# An antibody Fv against a Cro/C1-type helix-turn-helix protein

The starting design was an antibody Fv modelled against a Cro/C1-type HTH DNA-binding domain-containing protein from Eubacteriales.

Target sequence: MSRTSEYKKEHDTKNIFYVKKYGKMHVCLAEIIERKHMTRNALARATDTRFEVVKKWYDDSITSIDLDVLARFCYVLDCKPEDLIKYQIEES

Starting design: VH: EVKLVESGGGLGQPGGSLRLSCATSGFTFSSSVLNWARQPPGKALEWLGFIRTKVEGDTTEYSASVKGRFTISRDNSQGILYLQMNTLRAEDSATYYCAREDLFGNDYWGQGTSVTVSS VL: DVLMTQTPLSLPVSLGDQASISCRFSQSIVSSNGNTWVEWYLQKSGQSPKLLIYKASNRASGVPDRFSGSGSGTDFTLKISRVEAEDLGVYYCFQDLGNSHTFGGGTKLEIK

Computed backbone of the complex, before any changes:
Amino acid sequence: MSRTSEYKKEHDTKNIFYVKKYGKMHVCLAEIIERKHMTRNALARATDTRFEVVKKWYDDSITSIDLDVLARFCYVLDCKPEDLIKYQIEES
Amino acid sequence: EVKLVESGGGLGQPGGSLRLSCATSGFTFSSSVLNWARQPPGKALEWLGFIRTKVEGDTTEYSASVKGRFTISRDNSQGILYLQMNTLRAEDSATYYCAREDLFGNDYWGQGTSVTVSS
Amino acid sequence: DVLMTQTPLSLPVSLGDQASISCRFSQSIVSSNGNTWVEWYLQKSGQSPKLLIYKASNRASGVPDRFSGSGSGTDFTLKISRVEAEDLGVYYCFQDLGNSHTFGGGTKLEIK
Repeated sequence: MSRTSEYKKEHDTKNIFYVKKYGKMHVCLAEIIERKHMTRNALARATDTRFEVVKKWYDDSITSIDLDVLARFCYVLDCKPEDLIKYQIEES
Repeated sequence: EVKLVESGGGLGQPGGSLRLSCATSGFTFSSSVLNWARQPPGKALEWLGFIRTKVEGDTTEYSASVKGRFTISRDNSQGILYLQMNTLRAEDSATYYCAREDLFGNDYWGQGTSVTVSS
Repeated sequence: DVLMTQTPLSLPVSLGDQASISCRFSQSIVSSNGNTWVEWYLQKSGQSPKLLIYKASNRASGVPDRFSGSGSGTDFTLKISRVEAEDLGVYYCFQDLGNSHTFGGGTKLEIK
């Protein structure tokens, strides 16, 4: 899931909203299964996860995470949650 | 601690066979891609092949130099990787290494086992 | 098949010199996901290879920051900013794209 890193700036004499640009979550499934020479179909079958869900993780297009799916990926890929999802500060 | 230990090297005859083993510990064997490589004395490293994970059906890929003569397999219950070397040739004389692929910049190679094929 | 050329074959240096080793491919080895699976290894005499650099530019665990990898597409370079005695040995580039893997021919880093 990613959220725009900026909140709308509010103009106000008493209430000042500070909008800080924050980073973006990056889903690294594609990199990991590429390194493991593994297909999306094989991962979907091994984790009992619909192919469409695996595809969204692969494309880095998910907006929410099912913790059980995350756990099944970690188990099958022998990795930690931080290997699959990474916080990155965007610079601009 | 991750360990990989090759064994089964020794003297082979041209046209004969030899099987190498790579005993492993300290990692999830069936979830790992594993490689064989070799190095003839005084020469460059040569990649030989790899075996995919259990999830991908333990399928294998080989370099052209050994395809059809060598077979990589694994025993997921024992955590042992094998290299079956058939139709041995003098140019197969080398130190043979097993290695585990890693996602995160860690590197795991065995110490090697020596194979000599008499000419 | 992607052809791979590592140069030089021998690189004589004095301790403290900067060293540079090149690995070139006949076509781009960037995956469809934008990853570049190029690695650099050091093999010291009588030892197994040791990973120095993975994914073209990332240092492996425990590798000193005097080692750096760079490049993209077809051309890749390993640099050692100040060569130390422990750095002597044979360096290999390695590619890991698709269904096959390939080592470069090696570069022997040795004292002049």

All structures and binding effects here were computed, not measured. Numbering is sequential along each chain.

The Fv sat over target E31 to T39, where a helix runs into a loop. Light-chain CDR1 hydrogen-bonded to target E34, acidic side chains from both chains paired with target R35, and heavy-chain CDR2 covered the loop. Each variant was compared with the reference, meaning the best design so far.

## Around the target's E31–K36 helix

Variant 1 combined heavy-chain V55M + E101D with light-chain W37N. The valine had packed against target M38, A42 and A46, the glutamate had paired with R35, and the tryptophan had lain against E31, E34 and R35. Predicted binding was greatly reduced. No reliable pose emerged, so lost aromatic packing is only one possible cause.

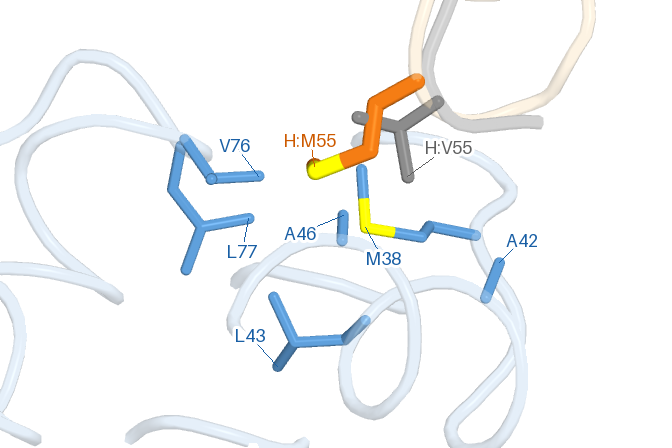
Heavy-chain V55M laid onto the reference pose near target M38, A42 and A46, with the old side chain gray, the new one orange and target residues blue. Only one of the repeated predictions is pictured each time, with dashes for its possible hydrogen bonds; only those that persist from model to model count as bonds in the text.

In variant 2, heavy-chain F104V accompanied light-chain S31L + N33Y. The phenylalanine had rested on target D83, while serine and asparagine had hydrogen-bonded to E34, the asparagine also to Y58. This variant ranked far lower. Its placement was uncertain, though the target's E34 carboxylate may need small polar partners.

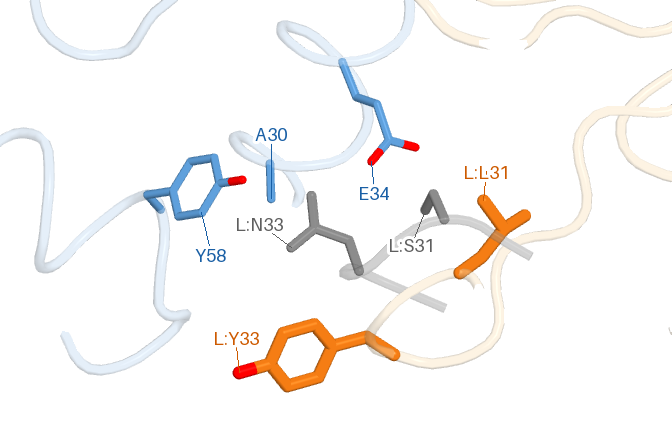
Light-chain S31L + N33Y laid onto the reference pose beside target A30, E34 and Y58.

Variant 3 made heavy-chain T28Y + L103I and light-chain S31V. Threonine had hydrogen-bonded to target D78, leucine had packed against I32, R35 and K36, and serine had bonded to E34. Computed binding went down sharply. The tyrosine only packed against target D78, isoleucine lost R35, and valine scarcely reached E34. Removing hydrogen bonds to these carboxylates probably contributed.

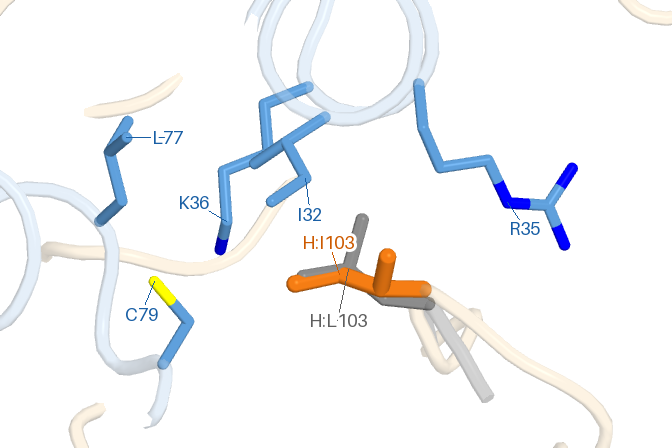
Heavy-chain L103I beside target I32, R35 and K36.

Heavy-chain R52M + R100H + E101P formed variant 4. Heavy-chain R52 had bonded to the backbone of target H37, the other arginine had grazed target D78, and the glutamate had formed a salt bridge with R35. The predicted loss was large. There was no dependable pose to inspect, but methionine and proline side chains cannot supply those polar interactions.

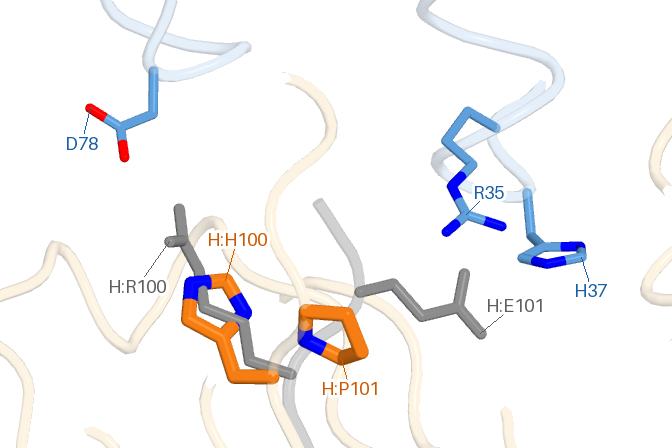
Heavy-chain R100H + E101P laid onto the reference pose near target R35, H37 and D78.

Variant 5 introduced tyrosines through heavy-chain F104Y and light-chain W37Y + H101Y. The old rings had met, respectively, target D83, the helix at E31, E34 and R35, and, faintly, H37. The modelled interaction got much weaker. With the pose unresolved, contacts could not explain why.

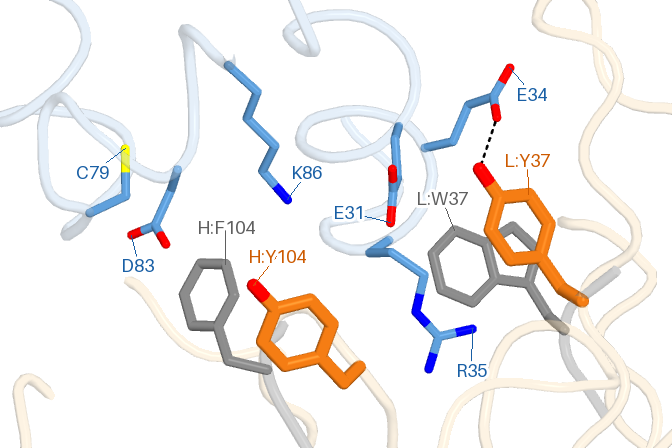
Light-chain W37Y and heavy-chain F104Y with target E31, E34, R35 and D83.

Variant 6 carried heavy-chain V33A + T53W + F104W. Valine had packed against target K36 and H37, threonine had brushed K36 and M38, and phenylalanine had contacted D83. It ranked lower. Heavy-chain W53 bonded to the target K36 backbone and packed against M38, V76 and L77, while heavy-chain W104 bonded to target D83. However, alanine made little contact, and heavy-chain R52 and light-chain G98 lost hydrogen bonds to target H37. The added bulk may have cost more in fit than it gained.

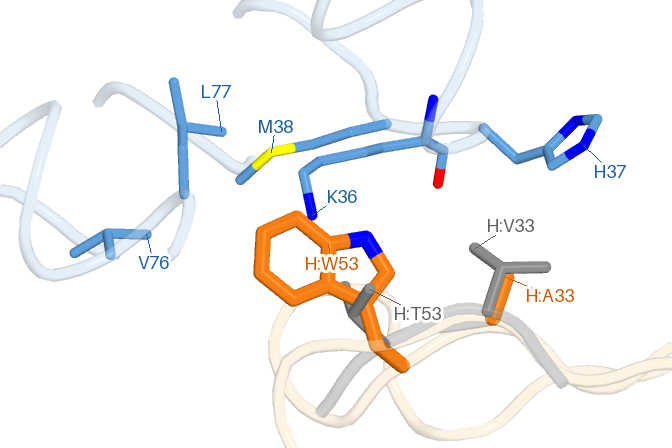
Heavy-chain V33A + T53W among target K36, H37, M38, V76 and L77.

Light-chain K55L + G98T made up variant 7. Lysine had formed a salt bridge with target E31, and the glycine backbone had bonded to H37. Predicted binding fell steeply. The Fv could not be placed reliably; leaving target E31 without its positive partner is a plausible cause.

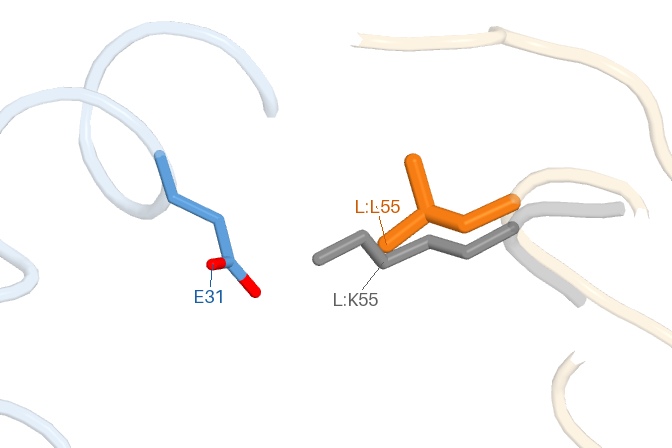
Light-chain K55L laid onto the reference pose next to target E31.

## Target R35 and the acidic D78 and D83

Variant 8 paired heavy-chain L34M + E101D. The leucine had made no steady target contact, whereas the glutamate had packed and formed a salt bridge with target R35. Predicted binding improved, and this became the reference. The shorter aspartate kept the bridge without the packing, and methionine made no steady contact either. Some contacts elsewhere disappeared, including the heavy-chain T28 bond to target D78, so the contacts do not explain the gain. Heavy-chain E101D had also appeared in variant 1, suggesting that the accompanying swaps mattered there.

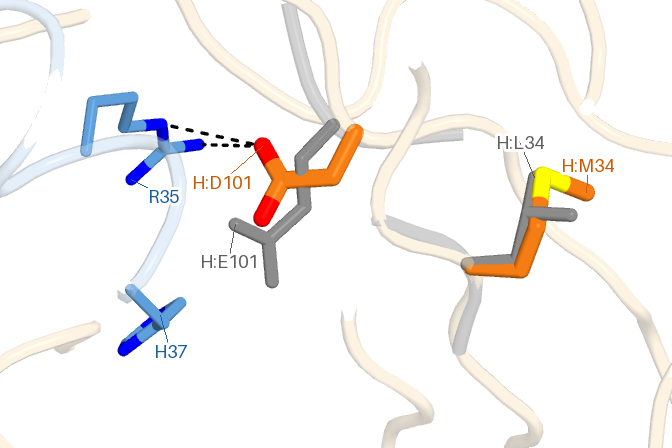
Heavy-chain L34M + E101D with target R35 and H37.

Variant 9 added heavy-chain T28N + S31L + F104R. In the reference, threonine had packed against target D78, the serine backbone had bonded to K36, and phenylalanine had only skimmed R35 and D83. Computed binding went up, and all three swaps were kept. Asparagine hydrogen-bonded to target D78, leucine packed against it while retaining the backbone bond, and arginine formed a salt bridge with D83. Better pairing with these acidic residues probably helped, though no swap was tested alone.

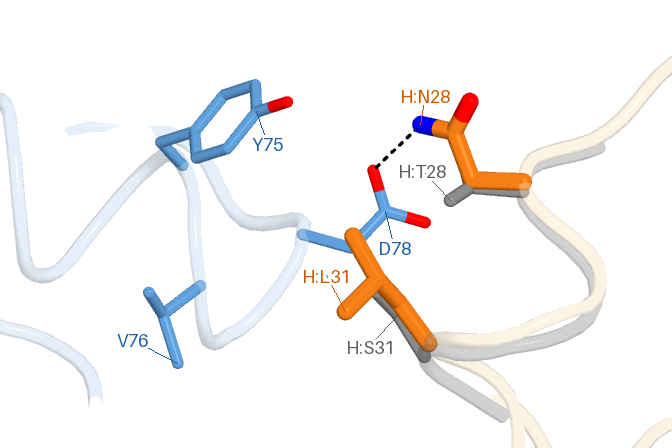
Heavy-chain T28N + S31L near target Y75, V76 and D78.

Heavy-chain D101E and light-chain E39W, in variant 10, both replaced salt-bridge partners of target R35. The modelled interaction got weaker. The restored glutamate kept its bridge, but tryptophan hardly reached the arginine, and heavy-chain N28 lost target D78. Poorer charge pairing around target R35 may have been part of the cost.

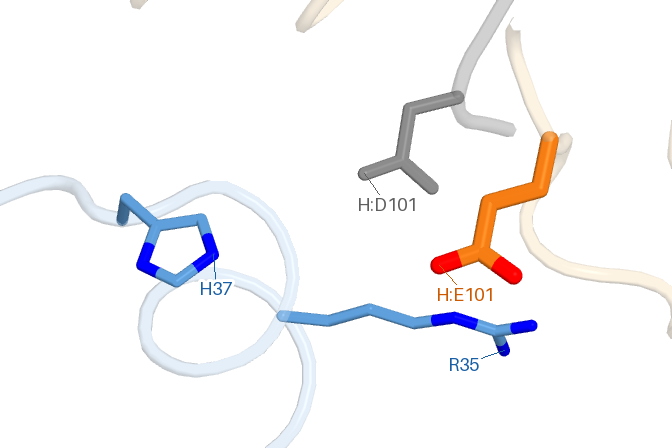
Heavy-chain D101E beside target R35 and H37.

Variant 11 tested heavy-chain D102I + G105S. The aspartate had bonded through its backbone to target R35, which the glycine had just brushed. The result was a predicted loss. Isoleucine preserved that bond and serine made no steady contact, but heavy-chain D101 switched from target R35 to K36, and heavy-chain L103 lost its packing on that lysine. The swaps may have reshaped the binder's loop.

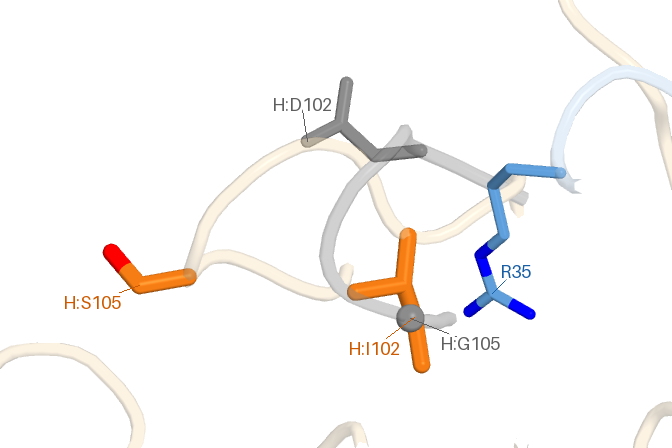
Heavy-chain D102I + G105S around target R35.

## The target's H37–T39 loop and its flanks

Variant 12 joined heavy-chain S32T to light-chain D96A + H101Y. Serine had lacked steady target contact, aspartate had paired with target R35 and bonded to H37, and the histidine had only grazed H37. It ranked higher and became the reference. Tyrosine packed against and hydrogen-bonded to target H37, which also gained a bond from light-chain N99. Threonine and alanine made only glancing contacts. Closer engagement of target H37 may have outweighed the lost salt bridge, although the same tyrosine had not rescued variant 5.

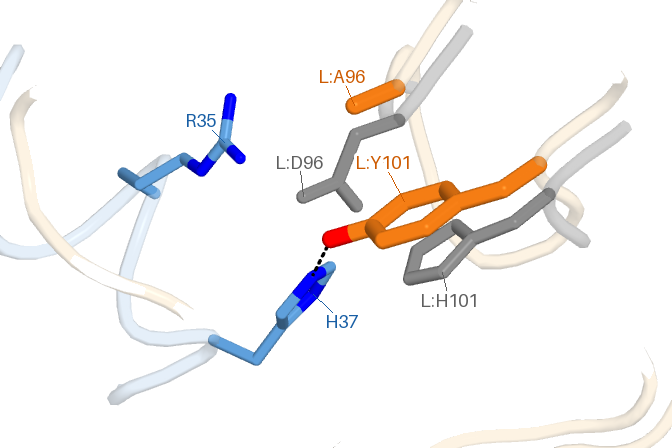
Light-chain D96A + H101Y with target R35 and H37.

In variant 13, heavy-chain V55I + E56A came with light-chain W37Y. Valine had packed against target M38, A42, A46 and V76, glutamate had touched M38 and bonded to T39, and tryptophan had covered E31 and R35 while bonding to E34. Computed binding dropped a long way. Isoleucine lost target A42, alanine lost M38 and T39, and tyrosine kept the E34 bond but left E31. The missing bonds to target T39 are a likely contributor.

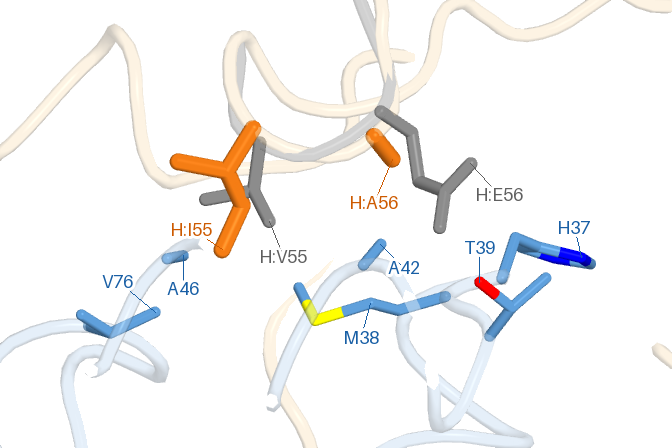
Heavy-chain V55I + E56A against target M38, T39, A42, A46 and V76.

Variant 14 combined heavy-chain L31V with light-chain E39I. Leucine had rested against target D78, and glutamate had paired with R35. A large predicted loss followed. Valine packed against target V76 and D78, but isoleucine made no steady contact. Heavy-chain N28 and R52 also lost bonds to target D78 and H37. Despite new hydrogen bonds to target R35, removing its light-chain salt bridge probably hurt, as in variant 10.

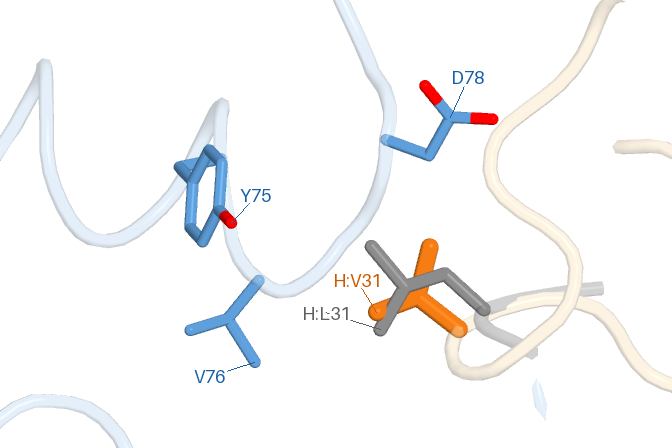
Heavy-chain L31V near target Y75, V76 and D78.

Variant 15 made heavy-chain N28D and light-chain S31L + Y101L, replacing hydrogen-bond partners of target D78, E34 and H37, respectively. It ranked far lower. Aspartate brought a like charge close to target D78, while the leucines merely packed against E34 and grazed H37. Repulsion and lost hydrogen bonds could both have contributed.

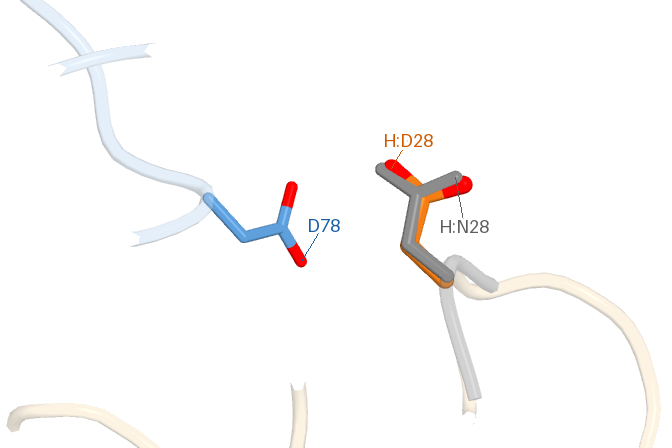
Heavy-chain N28D beside target D78.

## The whole interface

Variant 12 was the best design overall and ranked far higher than the start, with a confidently predicted interface. It carried heavy-chain T28N + S31L + S32T + L34M + E101D + F104R and light-chain D96A + H101Y.

Final design: VH: EVKLVESGGGLGQPGGSLRLSCATSGFNFSLTVMNWARQPPGKALEWLGFIRTKVEGDTTEYSASVKGRFTISRDNSQGILYLQMNTLRAEDSATYYCARDDLRGNDYWGQGTSVTVSS VL: DVLMTQTPLSLPVSLGDQASISCRFSQSIVSSNGNTWVEWYLQKSGQSPKLLIYKASNRASGVPDRFSGSGSGTDFTLKISRVEAEDLGVYYCFQALGNSYTFGGGTKLEIK

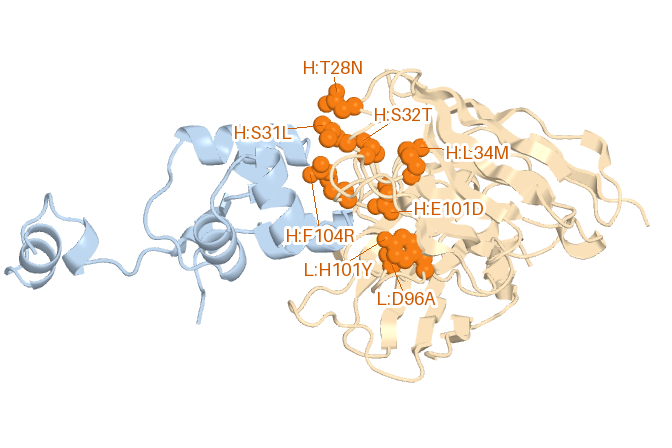
The final complex, with the target pale blue, the binder pale orange and side chains that differ from the start as orange spheres.

Because swaps always came in groups, preferences at single positions remain inferences. The predictions favored acids at heavy-chain 101 and light-chain 39 for target R35, and positive side chains at light-chain 55 and heavy-chain 104 for target E31 and D83. Target E34 was best served by small hydrogen-bonding residues at light-chain 31, 33 and 35, with tryptophan at 37. Target D78 suited heavy-chain N28 and L31.

Along the loop, the predictions favored surrounding target H37 with heavy-chain F50 and R52 and light-chain N99 and Y101. They also favored compact, hydrophobic heavy-chain V55 against target M38, and heavy-chain E56 bonding to target T39. They disfavored combinations that placed an acid beside target D78, replaced light-chain S31 or E39 with hydrophobic residues, or added bulk at the expense of existing hydrogen bonds.